Side-chain swaps in an antibody against a Flavobacterium nuclease

The target was micrococcal nuclease from Flavobacterium, possibly a single domain of it: MKKNLLLLFLVFASVVSAQEATPTIENINSFEGKTITICEKVTGVHETKGENVILNFGKAYPNNAFSIIIFKRDREKFSYNPLEFLNEKTICITGTVIMYKGKPEIVIKYESEIVIK

The starting antibody Fv, with its heavy chain (HC) and light chain (LC) each numbered sequentially, was: VH: DVQLQESGPSLVKPSQTLSLTCSVTGDTKGAIGWSWIRKFPGNRLEYMGYVLSNGDTDYNPSLKSRISITRDTSKNQYYLDLNSVTTEDTATYYCANWLGSYWGQGTLVTVSA VL: DIVLTQSPATLSVTPGNSVSLSCRASQSIGSFLHWYQQKSHESPRLLIKAASTRESGIPSRFSGSGSGTDFTLSINSVETEDFGMYFCQQGYGNIPTFGGGTKLEIK

In silico complex, binder last:
């Protein structure tokens, strides 16, 4: 009588379930590829030659913790000019974290993805 | 839908403070802010200022020394105070939502001795 | 300050004809321009937002175009209910400004 004992010990290797921490300027790098809501003060604004809007967070550029970008075509649909209006405000941003040139970035397409605090 | 209504005195004496209330009813979820605009005799519109849902204000530079916009969020009321009025402040006063998609019906305020 | 210049000051039209109203900004404002109608004894009514986006409930005979400094409100086949004042407003700066208005009247 041949008995194959299947080891049932394999199953718990993935037991470490991390509760996702609240996104902050200190931990945003760990959210690459995830859709998050992060609330931070806008610390810098920049308009590109293509009329895209970049909002920076944390330290001053180039040492900022992350940025959001609003492309010209999406910017034009806002009820306010985000370049002028959002500077120095605390805002909550909902979007997917990508890495661009080694820094976290969130592309914003809709005004509803920004909430002014 | 949102409804706005202005209320306050229709006559104010020079050097006094003009005080108006904007009462807002209906669904205000997601509102960015609330504005005060006035129309002078002769059909000129002037944007006076706003209060955002977070309480931040900004004012027309021409009025900045005389204007205050405040709120009572528990009542959904937004207040305009304009100090030291002159006859040049005679106008119809409106409140509106941020987008300008909803306006009160307006209130005529006359500044006269 | 961003100055908006509307022309003409008065525009006389026979109902059924089409008109264009001009708004020119003193600096580029992108597409941050809005159009309002105000009839006698009524509050302003938003027609067009962001240069070209018609507000909900606005008849399709109203359209907006332009960007930068030059903007146009077009009314195709003017109806008798369209007579009144038309204002442009910029939303580019933190404090909006209005144009001086165009009066649309029956010819």
């Amino acid at each position: 009588m041949k008995k194959n004992l299947l080891l049932l010990f394999l199953v718990f290797a993935s037991v470490v379930s991390a509760q996702e921490a609240t996104p902050t300027i200190e931990n945003i790098n760990s959210f690459e590829g995830k859709t998050i809501t992060i609330c931070e003060k806008v610390t810098g604004v920049h308009e590109t030659k293509g009329e895209n809007v970049i909002l920076n967070f944390g330290k001053a550029y180039p040492n900022n913790a992350f940025s959001i970008i609003i492309f010209k075509r999406d910017r034009e649909k806002f009820s306010y000019n985000p370049l002028e209006f959002l500077n120095e405000k605390t805002i909550c941003i909902t979007g997917t974290v990508i890495m661009y040139k080694g820094k976290p970035e969130i592309v914003i397409k809709y005004e509803s993805e920004i909430v002014i605090k | 839908d949102v409804q706005l209504q202005e209320s306050g005195p229709s006559l104010v004496k020079p050097s006094q403070t003009l005080s108006l209330t904007c009462s807002v009813t209906g669904d205000t979820k997601g509102a960015i802010g609330w504005s005060w605009i006035r129309k002078f005799p002769g059909n000129r519109l002037e944007y006076m200022g706003y209060v955002l849902s977070n309480g931040d204000t900004d004012y027309n530079p021409s009025l900045k020394s005389r204007i205050s916009i405040t709120r009572d969020t528990s009542k959904n009321q937004y207040y305009l105070d304009l100090n030291s009025v002159t006859t040049e402040d005679t106008a119809t006063y409106y409140c509106a939502n941020w987008l300008g998609s909803y306006w009160g019906q307006g209130t005529l305020v006359t500044v006269s001795a | 300050d961003i100055v908006l210049t509307q022309s003409p000051a008065t525009l006389s039209v026979t109902p059924g004809n089409s008109v264009s109203l001009s708004c020119r900004a003193s600096q580029s404002i992108g597409s941050f321009l809005h159009w309002y109608q105000q009839k006698s004894h009524e509050s302003p009514r938003l027609l067009i937002k962001a240069a070209s986006t018609r507000e909900s409930g606005i008849p399709s005979r109203f359209s907006g175009s332009g960007s930068g400094t030059d903007f146009t409100l077009s009314i195709n086949s003017v109806e008798t209910e369209d007579f009144g004042m038309y204002f442009c407003q910029q939303g580019y700066g933190n404090i909006p400004t209005f144009g001086g208005g165009t009066k649309l009247e029956i010819k």

All structures and binding effects described here were predicted by computation, and none was measured in an experiment.

The first design combined HC W98I in CDR-H3 with LC S31K in CDR-L1, and was predicted to be beneficial. HC W98 had hydrogen-bonded to target S79 and rested against target F85, a helix residue. The smaller isoleucine kept only the F85 contact. LC K31 lost the serine's contact with target E76, and LC F32 left target R75. Meanwhile, HC I32 reached target F85, and HC Y50 gained packing and a hydrogen bond with target K89. A better-seated heavy chain may explain the gain, though neither swap was tested alone. This design became the template, the running best on which further swaps were made and judged.

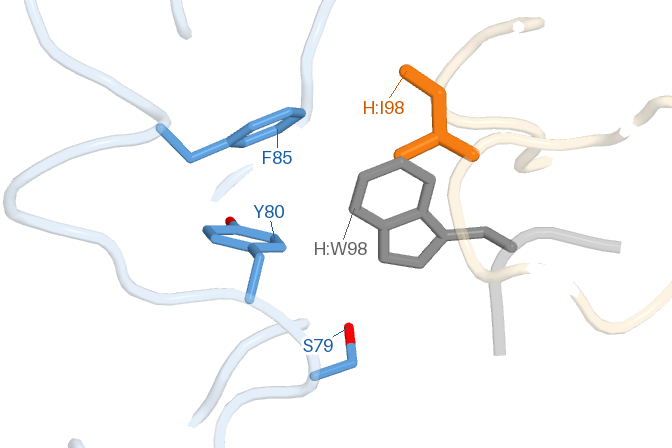
HC W98I beside target S79, Y80 and F85, with the old side chain in gray, the new one in orange and target residues in blue. Each close-up shows one of several predicted models, with close polar atoms joined by dashes; the text follows the consensus of the predictions, so the two can differ.

HC L52W in CDR-H2 was paired with LC F32S in CDR-L1, and the prediction was strongly deleterious. HC L52 had nestled among target F85, K89 and I116, while LC F32 lay against target Y80 and N81. The new design could not be placed reliably on the target. Crowding by tryptophan and loss of the phenylalanine ring were both plausible causes, and the template stayed as it was.

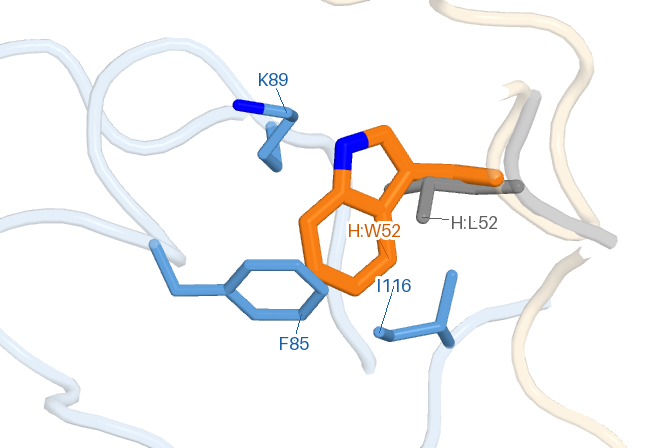
HC L52W, overlaid on the template's pose, with target F85, K89 and I116.

Next came HC Y50W in CDR-H2 with HC I98L, together predicted to be highly deleterious. Both new side chains still met target F85, but tryptophan, which has no hydroxyl, lost the tyrosine's hydrogen bond and packing with target K89. HC I32 also came away from target F85, and HC N54 from target T90 and I116, although LC F32 regained target R75. The altered shapes may have unseated the heavy chain. Neither swap was kept.

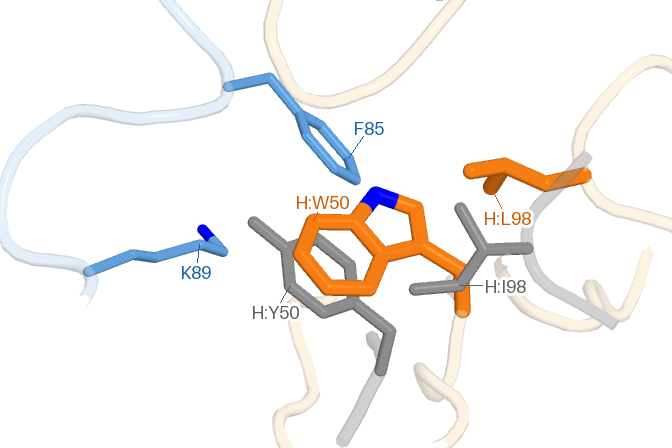
HC Y50W and HC I98L with target F85 and K89.

LC F32Y, made alone, was predicted to be deleterious. The ring stayed against target Y80 and N81, and tyrosine added a hydrogen bond to the backbone of target R75. These contacts did not explain the decline, although in general a new hydrogen bond must repay the cost of stripping water from both partners. The template retained phenylalanine.

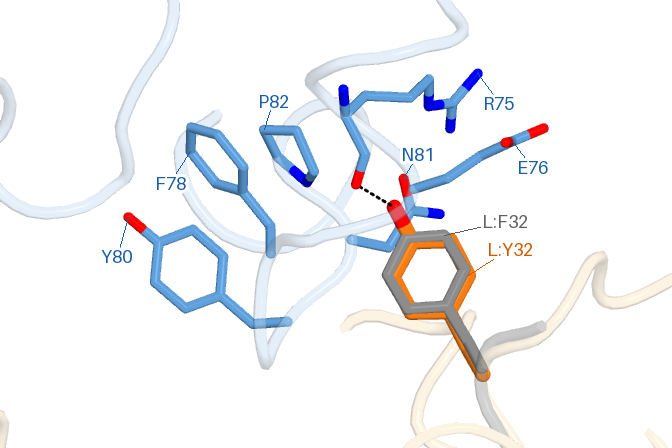
LC F32Y among target R75, E76, F78, Y80, N81 and P82.

For HC S53N in CDR-H2, the predicted effect was beneficial. Serine had only grazed target I116, in the loop at the end of the target chain, and asparagine did the same. An amide reaches farther than a hydroxyl and offers more ways to hydrogen-bond, but the contacts showed no clear reason for the gain. The swap was carried into the template.

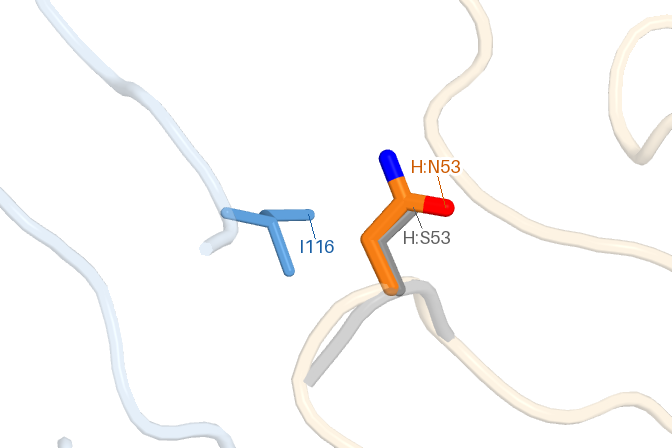
HC S53N next to target I116.

HC L52D was computed to be strongly deleterious. Aspartate formed a salt bridge with target K89 but gave up the leucine's packing against target F85, K89 and I116. HC Y50 also lost its packing with target K89, and HC N54 with target I116 and K117, while HC N53 picked up contacts with that terminal pair. The site apparently valued nonpolar cover, including cover for the lysine's long carbon stem, above an added charge pair. Leucine stayed.

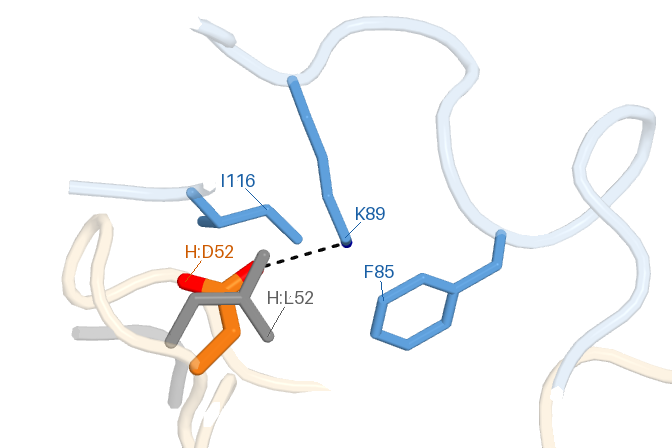
HC L52D with target F85, K89 and I116.

LC F32Y was tried again, now on the template carrying HC N53, and was predicted to be neutral. As before, tyrosine preserved the packing against target Y80 and N81 and bonded to the backbone of target R75. The extra bond brought no evident advantage, and the swap was not adopted.

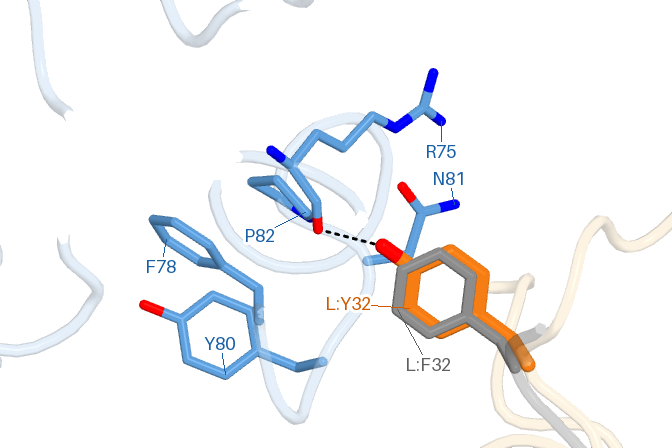
LC F32Y beside target R75, F78, Y80, N81 and P82.

At the same position, LC F32Q had a large deleterious effect on predicted binding. Where phenylalanine had lain against target Y80 and N81, the glutamine design yielded no trustworthy arrangement of the complex and was dropped. Set beside the milder tyrosine results, this suggested that the target loop needed a flat aromatic ring, which a flexible polar chain could not replace.

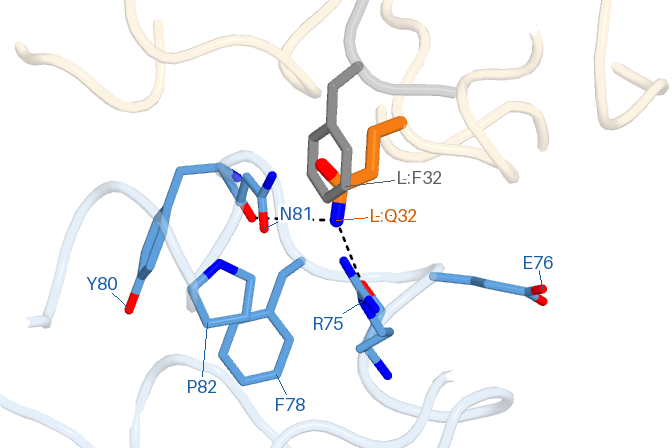
LC F32Q with target R75, E76, F78, Y80, N81 and P82.

In CDR-H3, HC L99S was predicted to be severely deleterious. Leucine had pressed against target S79, whereas the short serine hardly reached it. Nonpolar bulk probably helped fill the interface here, even though its partner was a polar residue. The template was unchanged.

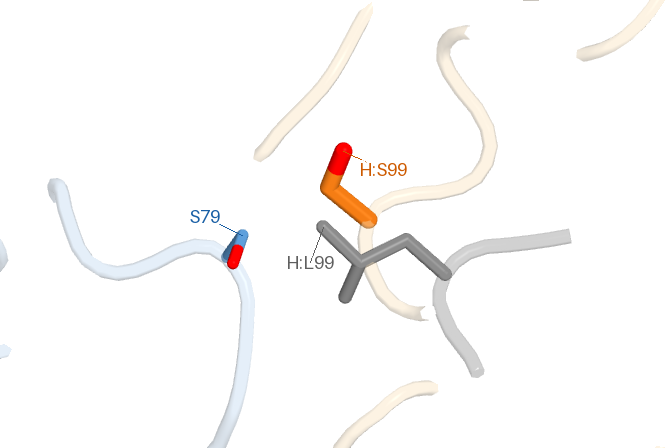
HC L99S next to target S79.

A design with LC G93P and LC N94P, both in CDR-L3, came out as strongly deleterious in the prediction. In the template, LC G93 had brushed target E84 and LC N94 had leaned on it. With the prolines, no dependable binding geometry emerged. Proline restricts the backbone and removes its amide hydrogen, so either swap could have distorted the loop. Both were discarded.

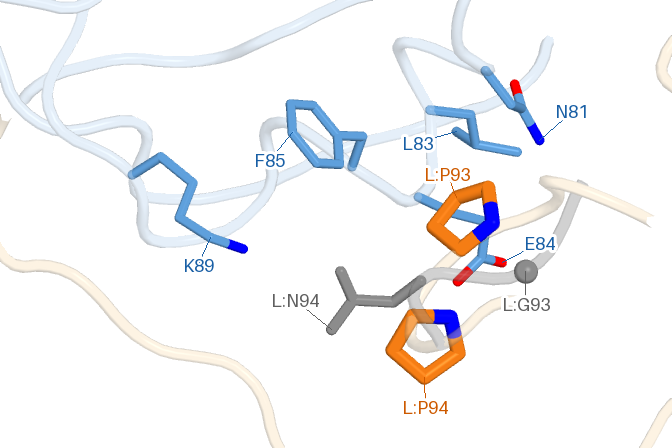
LC G93P and LC N94P, overlaid on the template's pose, with target N81, L83, E84, F85 and K89.

Combining HC N54E in CDR-H2 with LC N94Q was predicted to be highly deleterious. HC N54 had hydrogen-bonded to the backbone of target T90, a strand residue, and touched target I116 and K117. Glutamate, which is longer and lacks the amide's hydrogen-bond donor, kept only K117. LC Q94 made just a glancing contact with target E84, and HC L52 slipped off target F85. The shorter asparagines seemed to fit better, though the loss could not be assigned to either swap. Both asparagines remained.

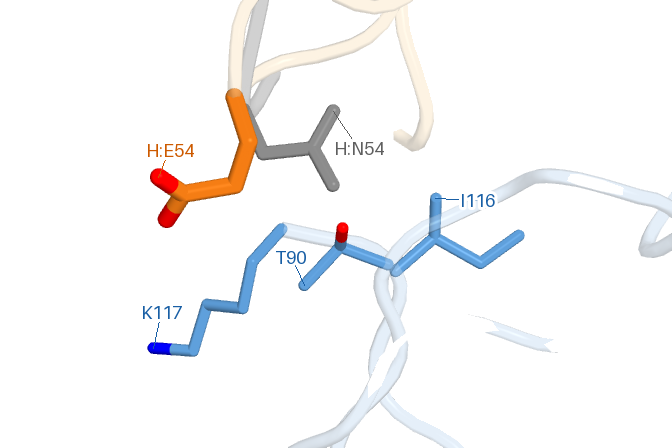
HC N54E with target T90, I116 and K117.

HC N53W and HC D58W were introduced together in CDR-H2, with a strongly deleterious predicted result. HC N53 had sat at the fringe of target I116, and HC D58 had formed a salt bridge with target K89. The design's position on the target was too uncertain to read new contacts. Losing the salt bridge, adding bulky rings, or both could have been responsible, and the template stood.

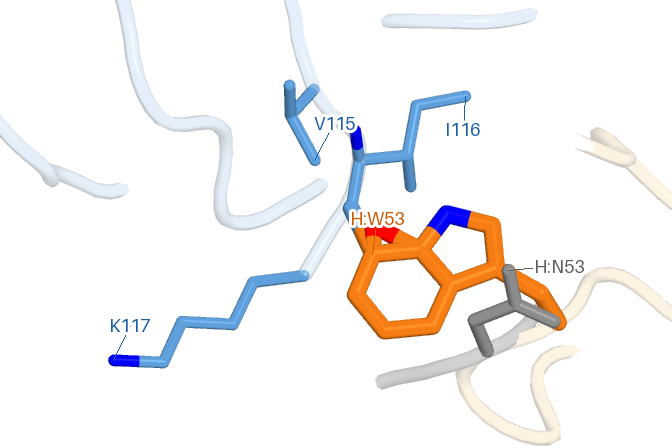
HC N53W near target V115, I116 and K117.

LC G30K in CDR-L1 with LC G91A in CDR-L3 was predicted to be beneficial. LC G30 had made no lasting contact, but lysine reached target E47 and E51, both strand residues, and formed salt bridges with them. It also lay along target R75, despite their like charges. LC A91 turned a faint contact with target N81 into a hydrogen bond between backbones, perhaps because alanine steadied the loop. Elsewhere, HC N53 bonded to the backbone of target I116 and packed against I116 and K117, while contacts lapsed between HC L52 and target F85, HC N54 and target K117, and HC D56 and target K89. Either swap might have driven the gain, and both entered the template.

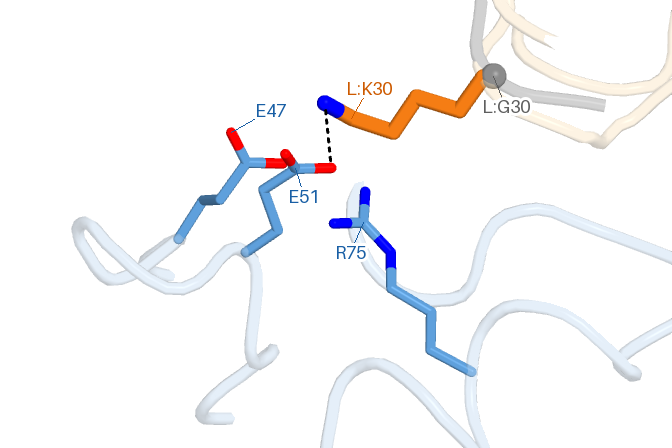
LC G30K with target E47, E51 and R75.

LC K31S, a return to the starting residue, was neutral in the prediction. In this template the lysine rested against target E76. Serine held that contact and added a hydrogen bond to the same residue's backbone. Positive charge therefore seemed dispensable here, hinting that HC W98I had mattered more in the first design, although the surrounding sequence had since changed. The template kept lysine.

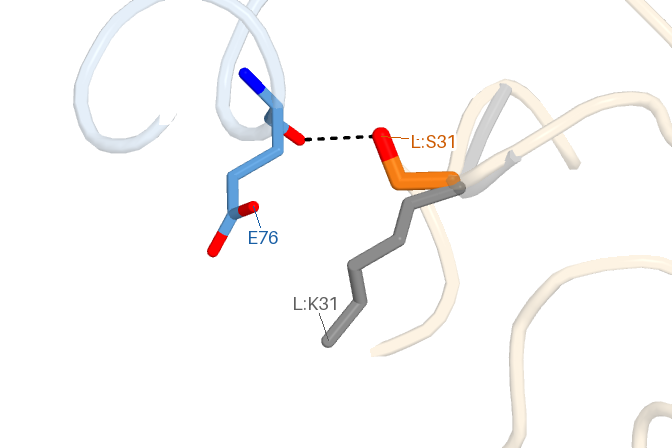
LC K31S beside target E76.

The prediction for HC L99I was neutral. Leucine now only skimmed target S79, Y80 and E111, and isoleucine settled against S79. Together with the serine result, this suggested that the position needed a sizeable nonpolar side chain but tolerated different branching. Leucine was retained.

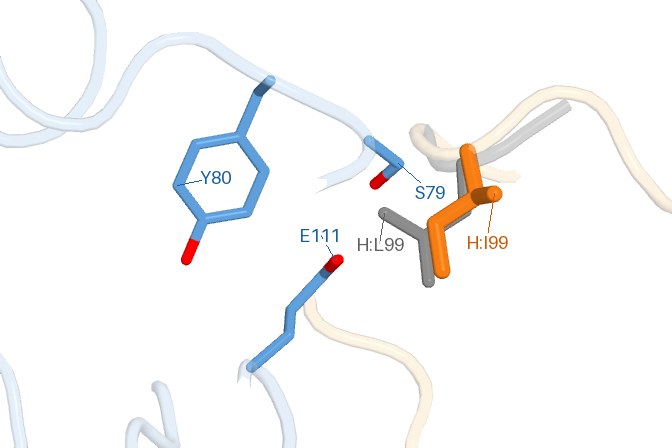
HC L99I with target S79, Y80 and E111.

HC A31I in CDR-H1 was combined with LC F32Y, and the pair was predicted to be neutral. The alanine had lightly touched target I116, and isoleucine found no stable partner. LC Y32 kept the phenylalanine's contacts with target R75, Y80, N81 and P82, added F78, and hydrogen-bonded to both the backbone and side chain of R75. HC I32 lost its contact with target Y80. The swaps might have offset each other, but tyrosine had brought no gain alone either. Neither was carried forward.

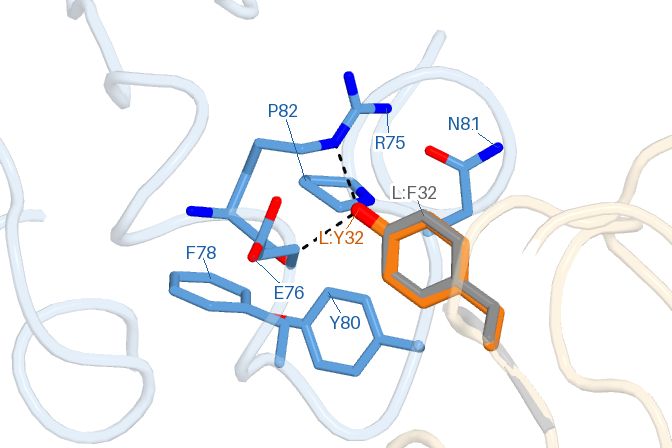
LC F32Y surrounded by target R75, E76, F78, Y80, N81 and P82.

The best design overall carried HC S53N, HC W98I, LC G30K, LC S31K and LC G91A. Its interface was modelled with confidence, and the combined swaps were predicted to be strongly beneficial relative to the start. Its sequence was: VH: DVQLQESGPSLVKPSQTLSLTCSVTGDTKGAIGWSWIRKFPGNRLEYMGYVLNNGDTDYNPSLKSRISITRDTSKNQYYLDLNSVTTEDTATYYCANILGSYWGQGTLVTVSA VL: DIVLTQSPATLSVTPGNSVSLSCRASQSIKKFLHWYQQKSHESPRLLIKAASTRESGIPSRFSGSGSGTDFTLSINSVETEDFGMYFCQQAYGNIPTFGGGTKLEIK

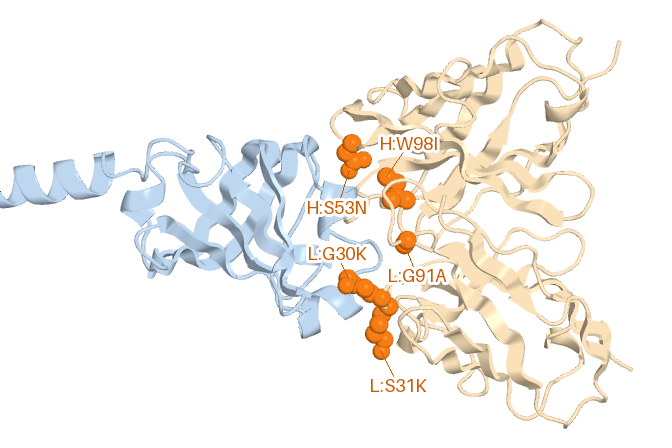
The whole final complex, with the target in pale blue, the antibody in pale orange and side chains that differ from the start as orange spheres.

Against this target, the predictions favored aliphatic side chains around target F85 and I116, supplied by HC I32, L52 and I98, with leucine or isoleucine at HC 99 near target S79. Target K89 was best served by packing from HC L52, a hydrogen bond from HC Y50 and a salt bridge from HC D58. Asparagines at HC 53 and 54 suited the backbone of target I116 and T90. On the light chain, the predictions favored phenylalanine at LC 32 against target Y80 and N81. They also favored, as a pair, lysine at LC 30 facing target E47 and E51 and alanine at LC 91, whose backbone joined that of LC Y92 in holding target N81. LC 31 accepted lysine or serine.

The predictions argued against aspartate at HC 52, serine at HC 99 and loss of the ring at LC 32. On the less direct evidence of paired swaps, they also disfavored tryptophans in CDR-H2, prolines at LC 93 and 94, and longer replacements for HC N54 and LC N94. An added hydrogen bond or salt bridge did not by itself ensure better predicted binding, particularly when it came at the cost of nonpolar packing.